Engineer: A tryptophan sits among tyrosines on the strands of this site, which belongs to a DUF427 domain-containing protein from Gammaproteobacteria.

The target sequence is: MSHLCIRLINSDELLVSADAGQVQQIEGNYYIHPDCIDKDKFETSDRIYNCPVKGTSYWVDVKTKRGYLNDICWVYPDPLPDYRHIAGWYGFYPEQRKYEIEI

The starting 68-residue minibinder is: GKYLNSEELEIARKLAQKYLQKKYPGKPPSPNFSGYTEEELREAAEYVYENYYPDYEYPISVSELLGP

How do they meet?

Analyst: That tryptophan is the target's W59. The binder's last residue, P68, rests against it and the target's Y49, W74 and Y76. Binder helix 1 touches W59 and Y49, while helix 3 and nearby loops meet the target loop from Y93 to K98. All structures and outcomes here are computed, so experiments might disagree.

Engineer: How is binding affected by L66K?

Analyst: Positively, the prediction says, so it becomes the running best. In helix 3, leucine's backbone hydrogen-bonds to the target's Y49, whereas lysine only grazes Y49 and E27. Binder R13 gains a hydrogen bond to target Y93, and binder G67 a backbone one to N29, though P68 loses Y76. The benefit may be indirect.

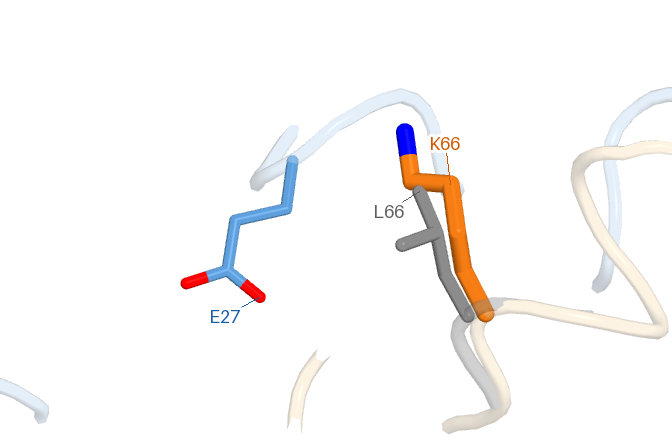
L66K near target E27, with the old side chain gray, the new one orange and target residues blue. Each close-up shows one of several predicted models, with close polar atoms joined by dashes; the discussion ignores those that don't recur across predictions.

Engineer: If I order Y58L+E64I, does it bind better or worse than the running best?

Analyst: Worse; predicted binding drops. Loop residue Y58 lies against the target's R97, a contact leucine cannot hold, while position 64 keeps touching Y93. Binder N32 and I60 gain contacts, but Y3 loses K98 and G67 loses N29. Neither change can be blamed alone.

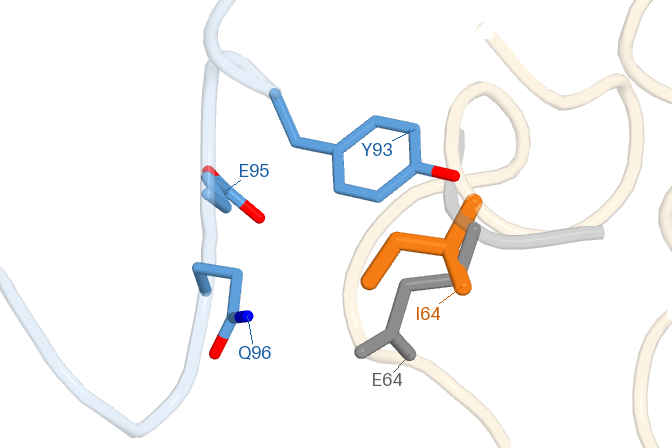
E64I with target Y93, E95 and Q96.

Engineer: Is P59N stronger or weaker?

Analyst: Weaker, as modelled. The binder's P59 only brushes target R97, asparagine makes no lasting contact, and binder Y3 slips off K98. Proline's rigidity may help shape this loop.

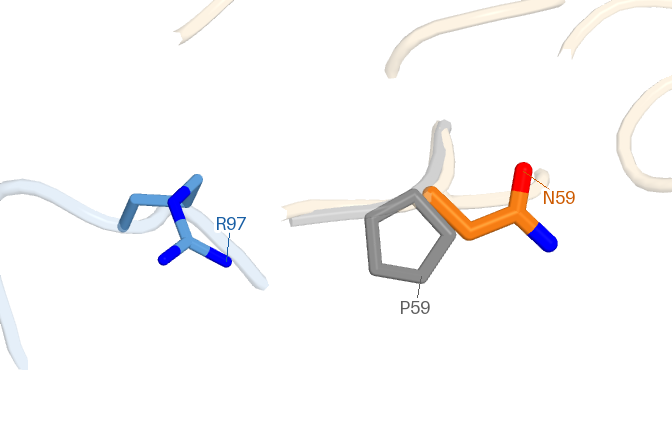
P59N with target R97.

Engineer: Is G67T an upgrade?

Analyst: No, it's a large predicted downgrade. Glycine, in the binder's tail, bonds through its backbone to target N29, and with threonine no reliable pose emerges. A branched side chain may lack room or restrict the backbone.

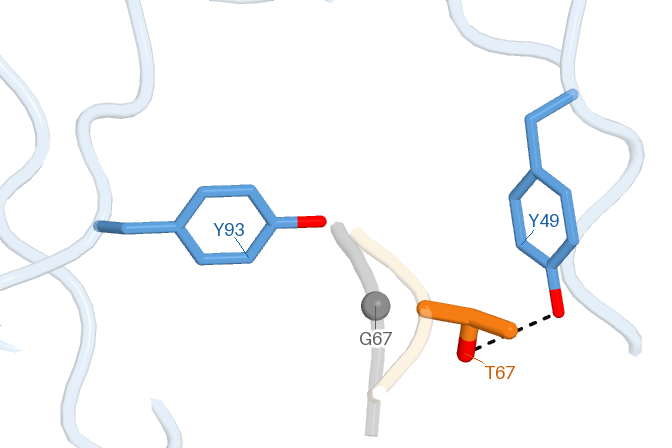
G67T with target Y49 and Y93.

Engineer: What's the likely effect of E10K?

Analyst: Likely a loss in binding. The helix 1 glutamate rests on target Y49, while lysine instead hydrogen-bonds to the backbone of I48. Binder S6 adds a backbone bond to D71, but G67 loses its bond to N29. The new bonds apparently don't compensate.

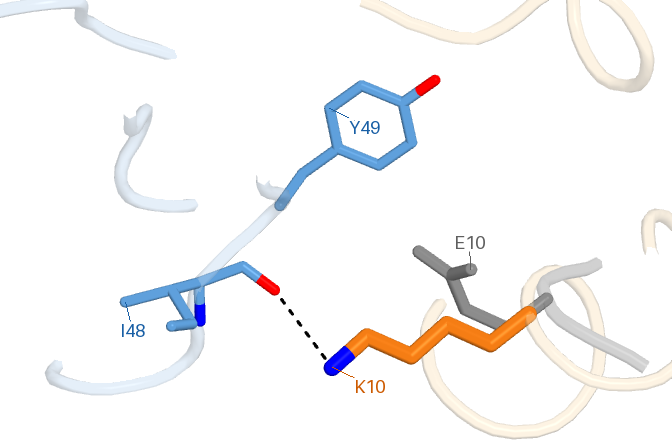
E10K with target I48 and Y49.

Engineer: How does Y3E+P68D affect binding?

Analyst: Very negatively in the prediction, which gives no trustworthy placement. Originally, binder Y3 leans on target R97 and K98, and P68 nestles against Y49, W59 and W74, its backbone bonding to K54 and Y76. Aspartate seems ill suited to that aromatic pocket, but this design doesn't separate the changes.

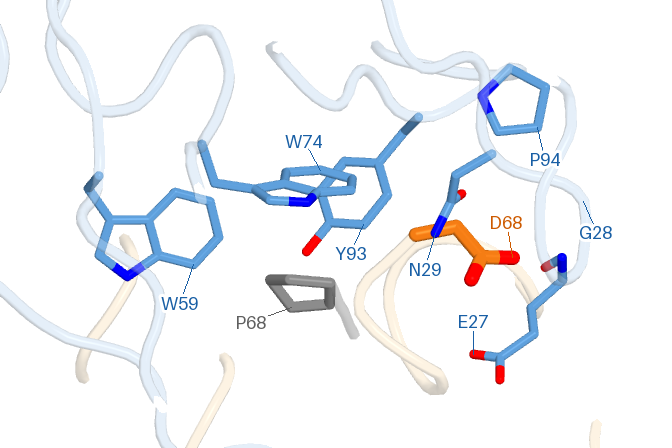
P68D, laid onto the earlier design's pose, with target residues including N29, W59, W74 and Y93.

Engineer: Would G67N bind better or worse?

Analyst: Much worse, by prediction. The binder has no dependable pose, where glycine offered a backbone bond to target N29. Since asparagine fares like threonine, branching next to the backbone is probably not the whole problem.

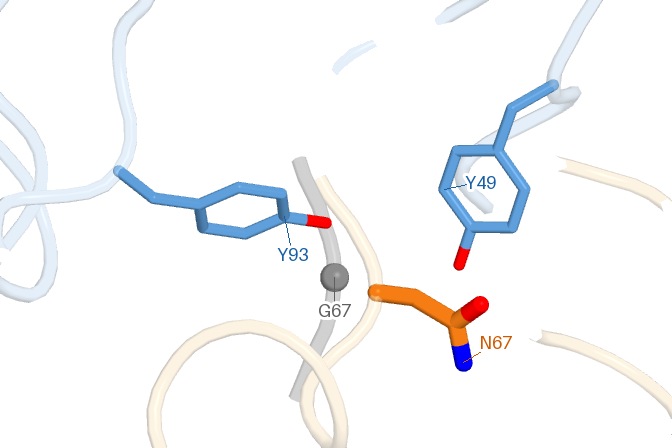
G67N with target Y49 and Y93.

Engineer: Pick the word for Y3K: stronger or weaker?

Analyst: Weaker, and the computed drop is large. Tyrosine covers target R97 and K98; lysine keeps R97 and hydrogen-bonds to Q96, but leaves K98. A positive charge is plausibly unwelcome beside those basic residues.

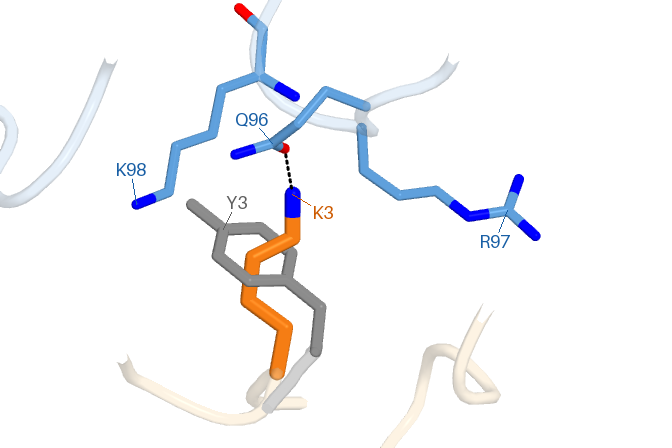
Y3K with target Q96, R97 and K98.

Engineer: Does S6I improve on the running best?

Analyst: Yes, it's a predicted upgrade and is carried forward with L66K. The helix 1 serine touches target W59 and hydrogen-bonds to D71. Isoleucine gives up that bond but contacts both residues and R47. Greater nonpolar coverage seems to outweigh this loss and those of the R13 bond to Y93 and the G67 bond to N29.

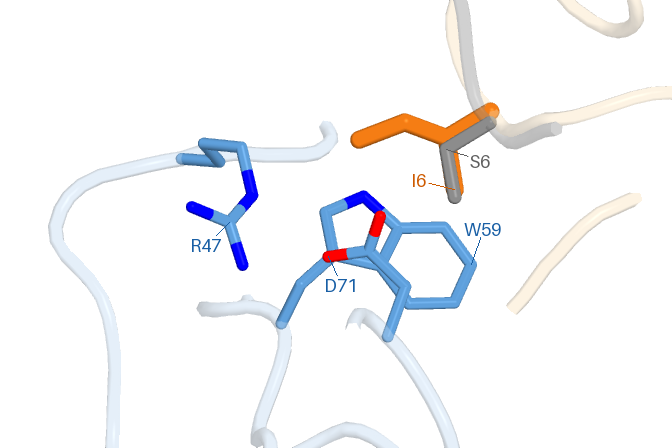
S6I with target R47, W59 and D71.

Engineer: What should I expect from E10V+S61K?

Analyst: Likely a large loss, with no credible pose. Binder E10 had lain against target Y49, and loop residue S61 had just skimmed E95. Valine might weaken the helix, or lysine might repel R97, but the effects can't be separated.

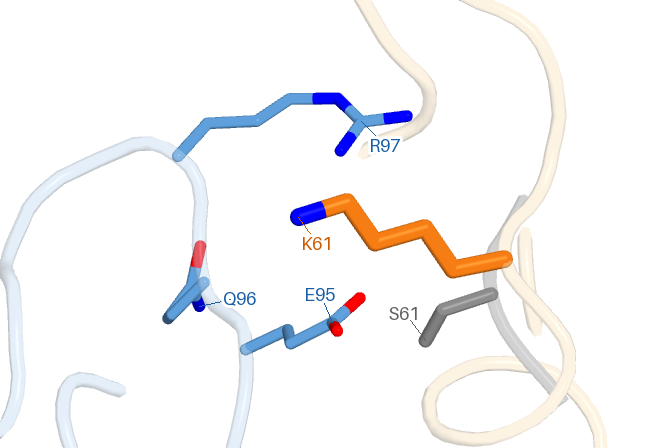
S61K with target E95, Q96 and R97.

Engineer: How is binding affected by G67R?

Analyst: Very negatively, as computed. Glycine now sits lightly against target N29, Y49 and Y93. Arginine presses on Y49 and binder K66 gains a backbone bond to Y93, but E10 loses Y49 and N32 loses P52. Together with threonine and asparagine, this suggests the tail needs glycine's smallness or flexibility.

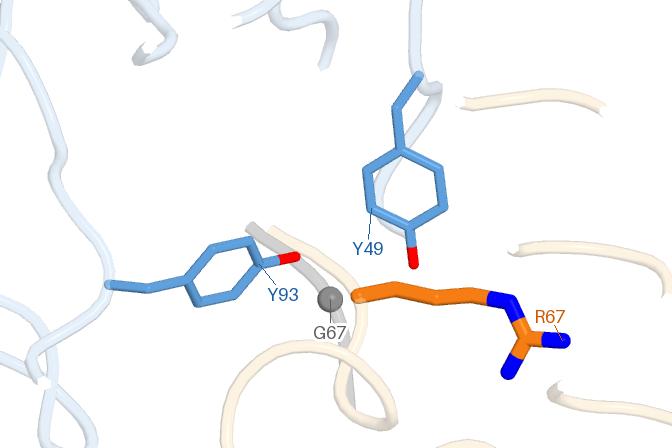
G67R with target Y49 and Y93.

Engineer: If I order S61M, is it better or worse?

Analyst: Better; predicted binding improves, and it joins the running best. Serine hardly reaches target E95, whereas methionine lies along E95 and R97, and the G67 bond to N29 returns. A long, uncharged side chain can presumably cover the carbon stretches of both charged residues.

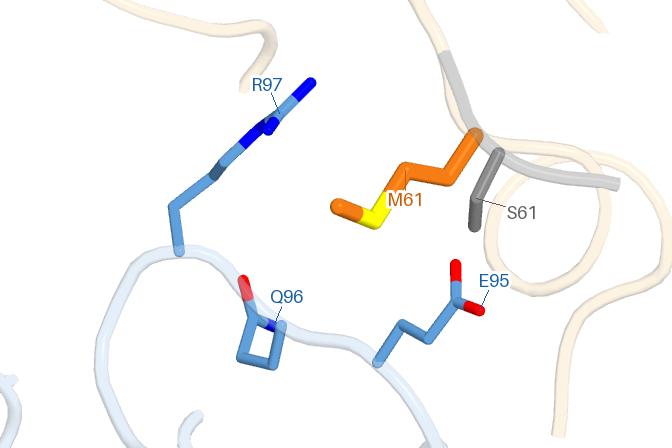
S61M with target E95, Q96 and R97.

Engineer: Stronger or weaker for P59F+E64D?

Analyst: Far weaker in the prediction, and the pose is uncertain. In the running best, binder P59 bonds through its backbone to target R97, and E64 rests on Y93. Loosening the loop or shortening the acid could each be responsible.

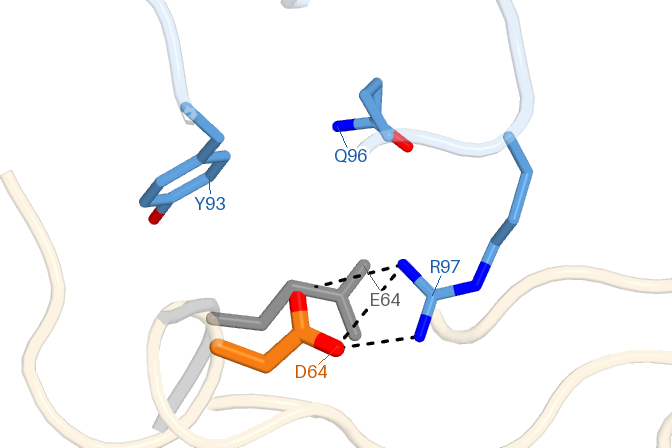
E64D with target Y93, Q96 and R97.

Engineer: Is S63L an upgrade?

Analyst: No, it's modelled as a steep downgrade. This helix 3 serine fits against target Y93 and P94. Leucine keeps only P94, and binder G67 loses N29 again, which suggests the extra bulk displaces the tail.

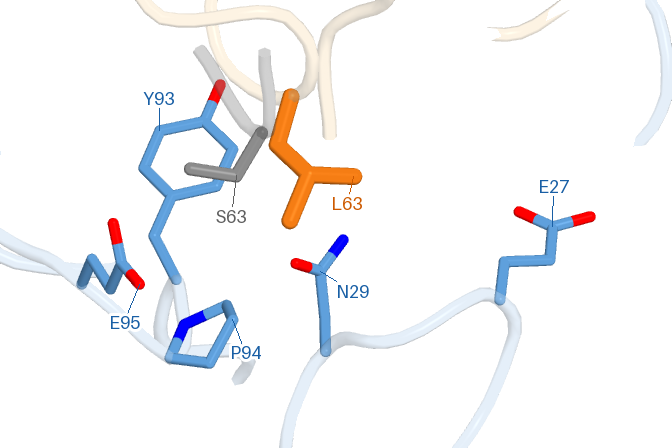
S63L with target residues including N29, Y93 and P94.

Engineer: What's the likely effect of P68W?

Analyst: Likely a severe loss, with no convincing pose. Proline touches target Y49, W59, W74 and Y76, and its backbone bonds to K54 and Y76. With tryptophan as the only change, the pocket appears to need a compact shape as well as nonpolar character.

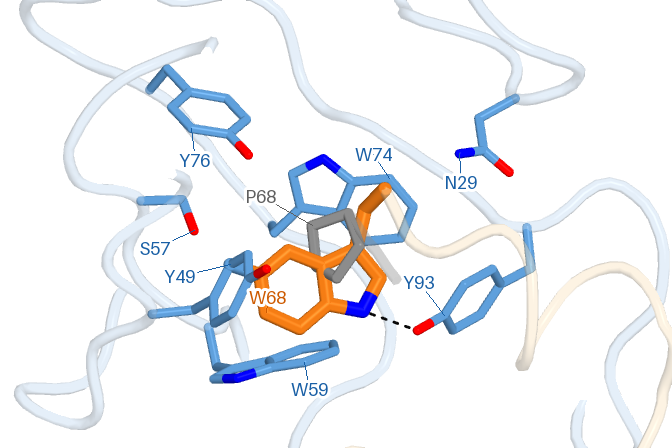
P68W with target residues including Y49, W59, W74 and Y76.

Engineer: What does I6K do to binding?

Analyst: It's predicted to harm it greatly. Like isoleucine, lysine touches target R47 and W59. It forms a salt bridge with D71, but brings its charge close to the positive R47. Binder E64 trades Y93 for a salt bridge with R97, while Y3 loses K98 and E10 loses Y49. An uncharged side chain seems to suit this mixed patch better.

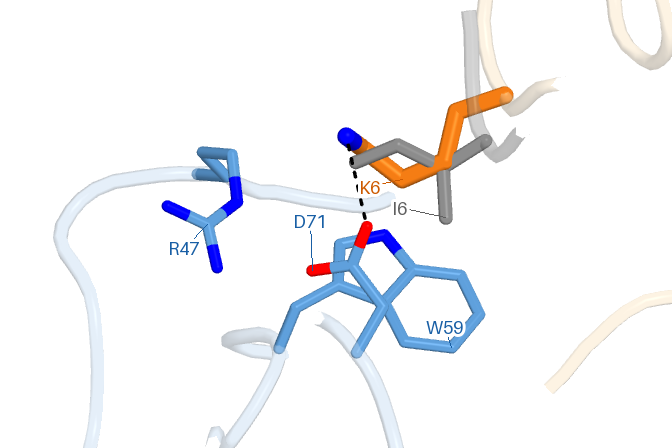
I6K with target R47, W59 and D71.

Engineer: Does P59E+S63Q bind better or worse?

Analyst: Much worse, the prediction says. Glutamate loses proline's backbone bond to target R97. Glutamine keeps serine's Y93 and P94 contacts and adds hydrogen bonds to N29 and the E27 backbone, while binder K66 bonds to Y49. However, binder Y3, Y58 and M61 lose K98, R97 and E95 respectively. Both positions have fared poorly when changed singly, so either could be the cause.

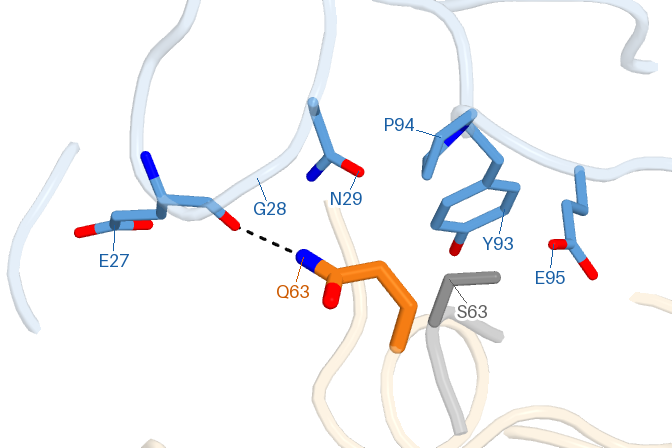
S63Q with target residues including E27, N29, Y93 and P94.

Engineer: Is Y3E+N32D stronger or weaker?

Analyst: Stronger, as predicted, and both changes are kept. Where tyrosine leaned on target R97 and K98, glutamate forms salt bridges with both. In another binder loop, aspartate settles against P52 and V53, which asparagine only grazed, and E64 gains a salt bridge to R97. The credit can't be divided, but charge pairing fits the poor Y3K result. It also points toward P68D as the trouble in Y3E+P68D, although the backgrounds differ.

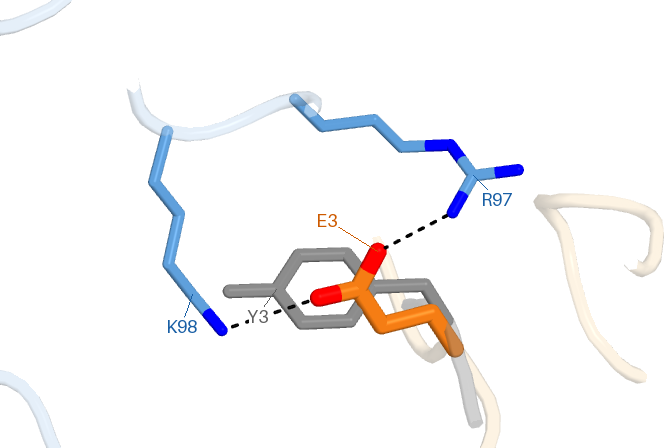
Y3E with target R97 and K98.

Engineer: Which design is best overall?

Analyst: The one combining Y3E+S6I+N32D+S61M+L66K. It is predicted to bind far better than the start, with a confidently modelled interface.

Its sequence is: GKELNIEELEIARKLAQKYLQKKYPGKPPSPDFSGYTEEELREAAEYVYENYYPDYEYPIMVSELKGP

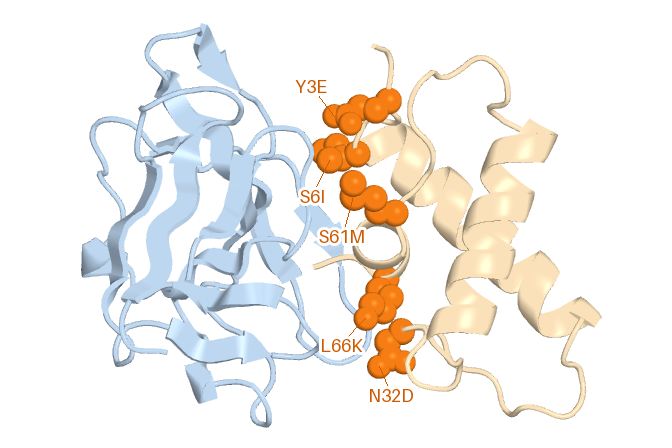
The final complex, with the target pale blue, the binder pale orange and side chains that differ from the start as orange spheres.

Engineer: So what does this target want from a binder?

Analyst: The predictions favor a compact proline at binder position 68 in the pocket of Y49, W59, W74 and Y76, preceded by glycine at 67 and lysine at 66. In helix 1, they favor nonpolar isoleucine at 6 over the target's W59, with E10 and R13 resting on Y49.

Along the target's Y93 to K98 loop, they favor a small serine at 63, methionine at 61, and keeping Y58, P59 and E64. Glutamate at 3, facing R97 and K98, is favored in combination with aspartate at 32, beside P52 and V53.

They disfavor lysine at 3, 6 or 10, extra bulk at 63, 67 or 68, and replacing P59. Here a new hydrogen bond or salt bridge often fails to make up for contacts lost elsewhere.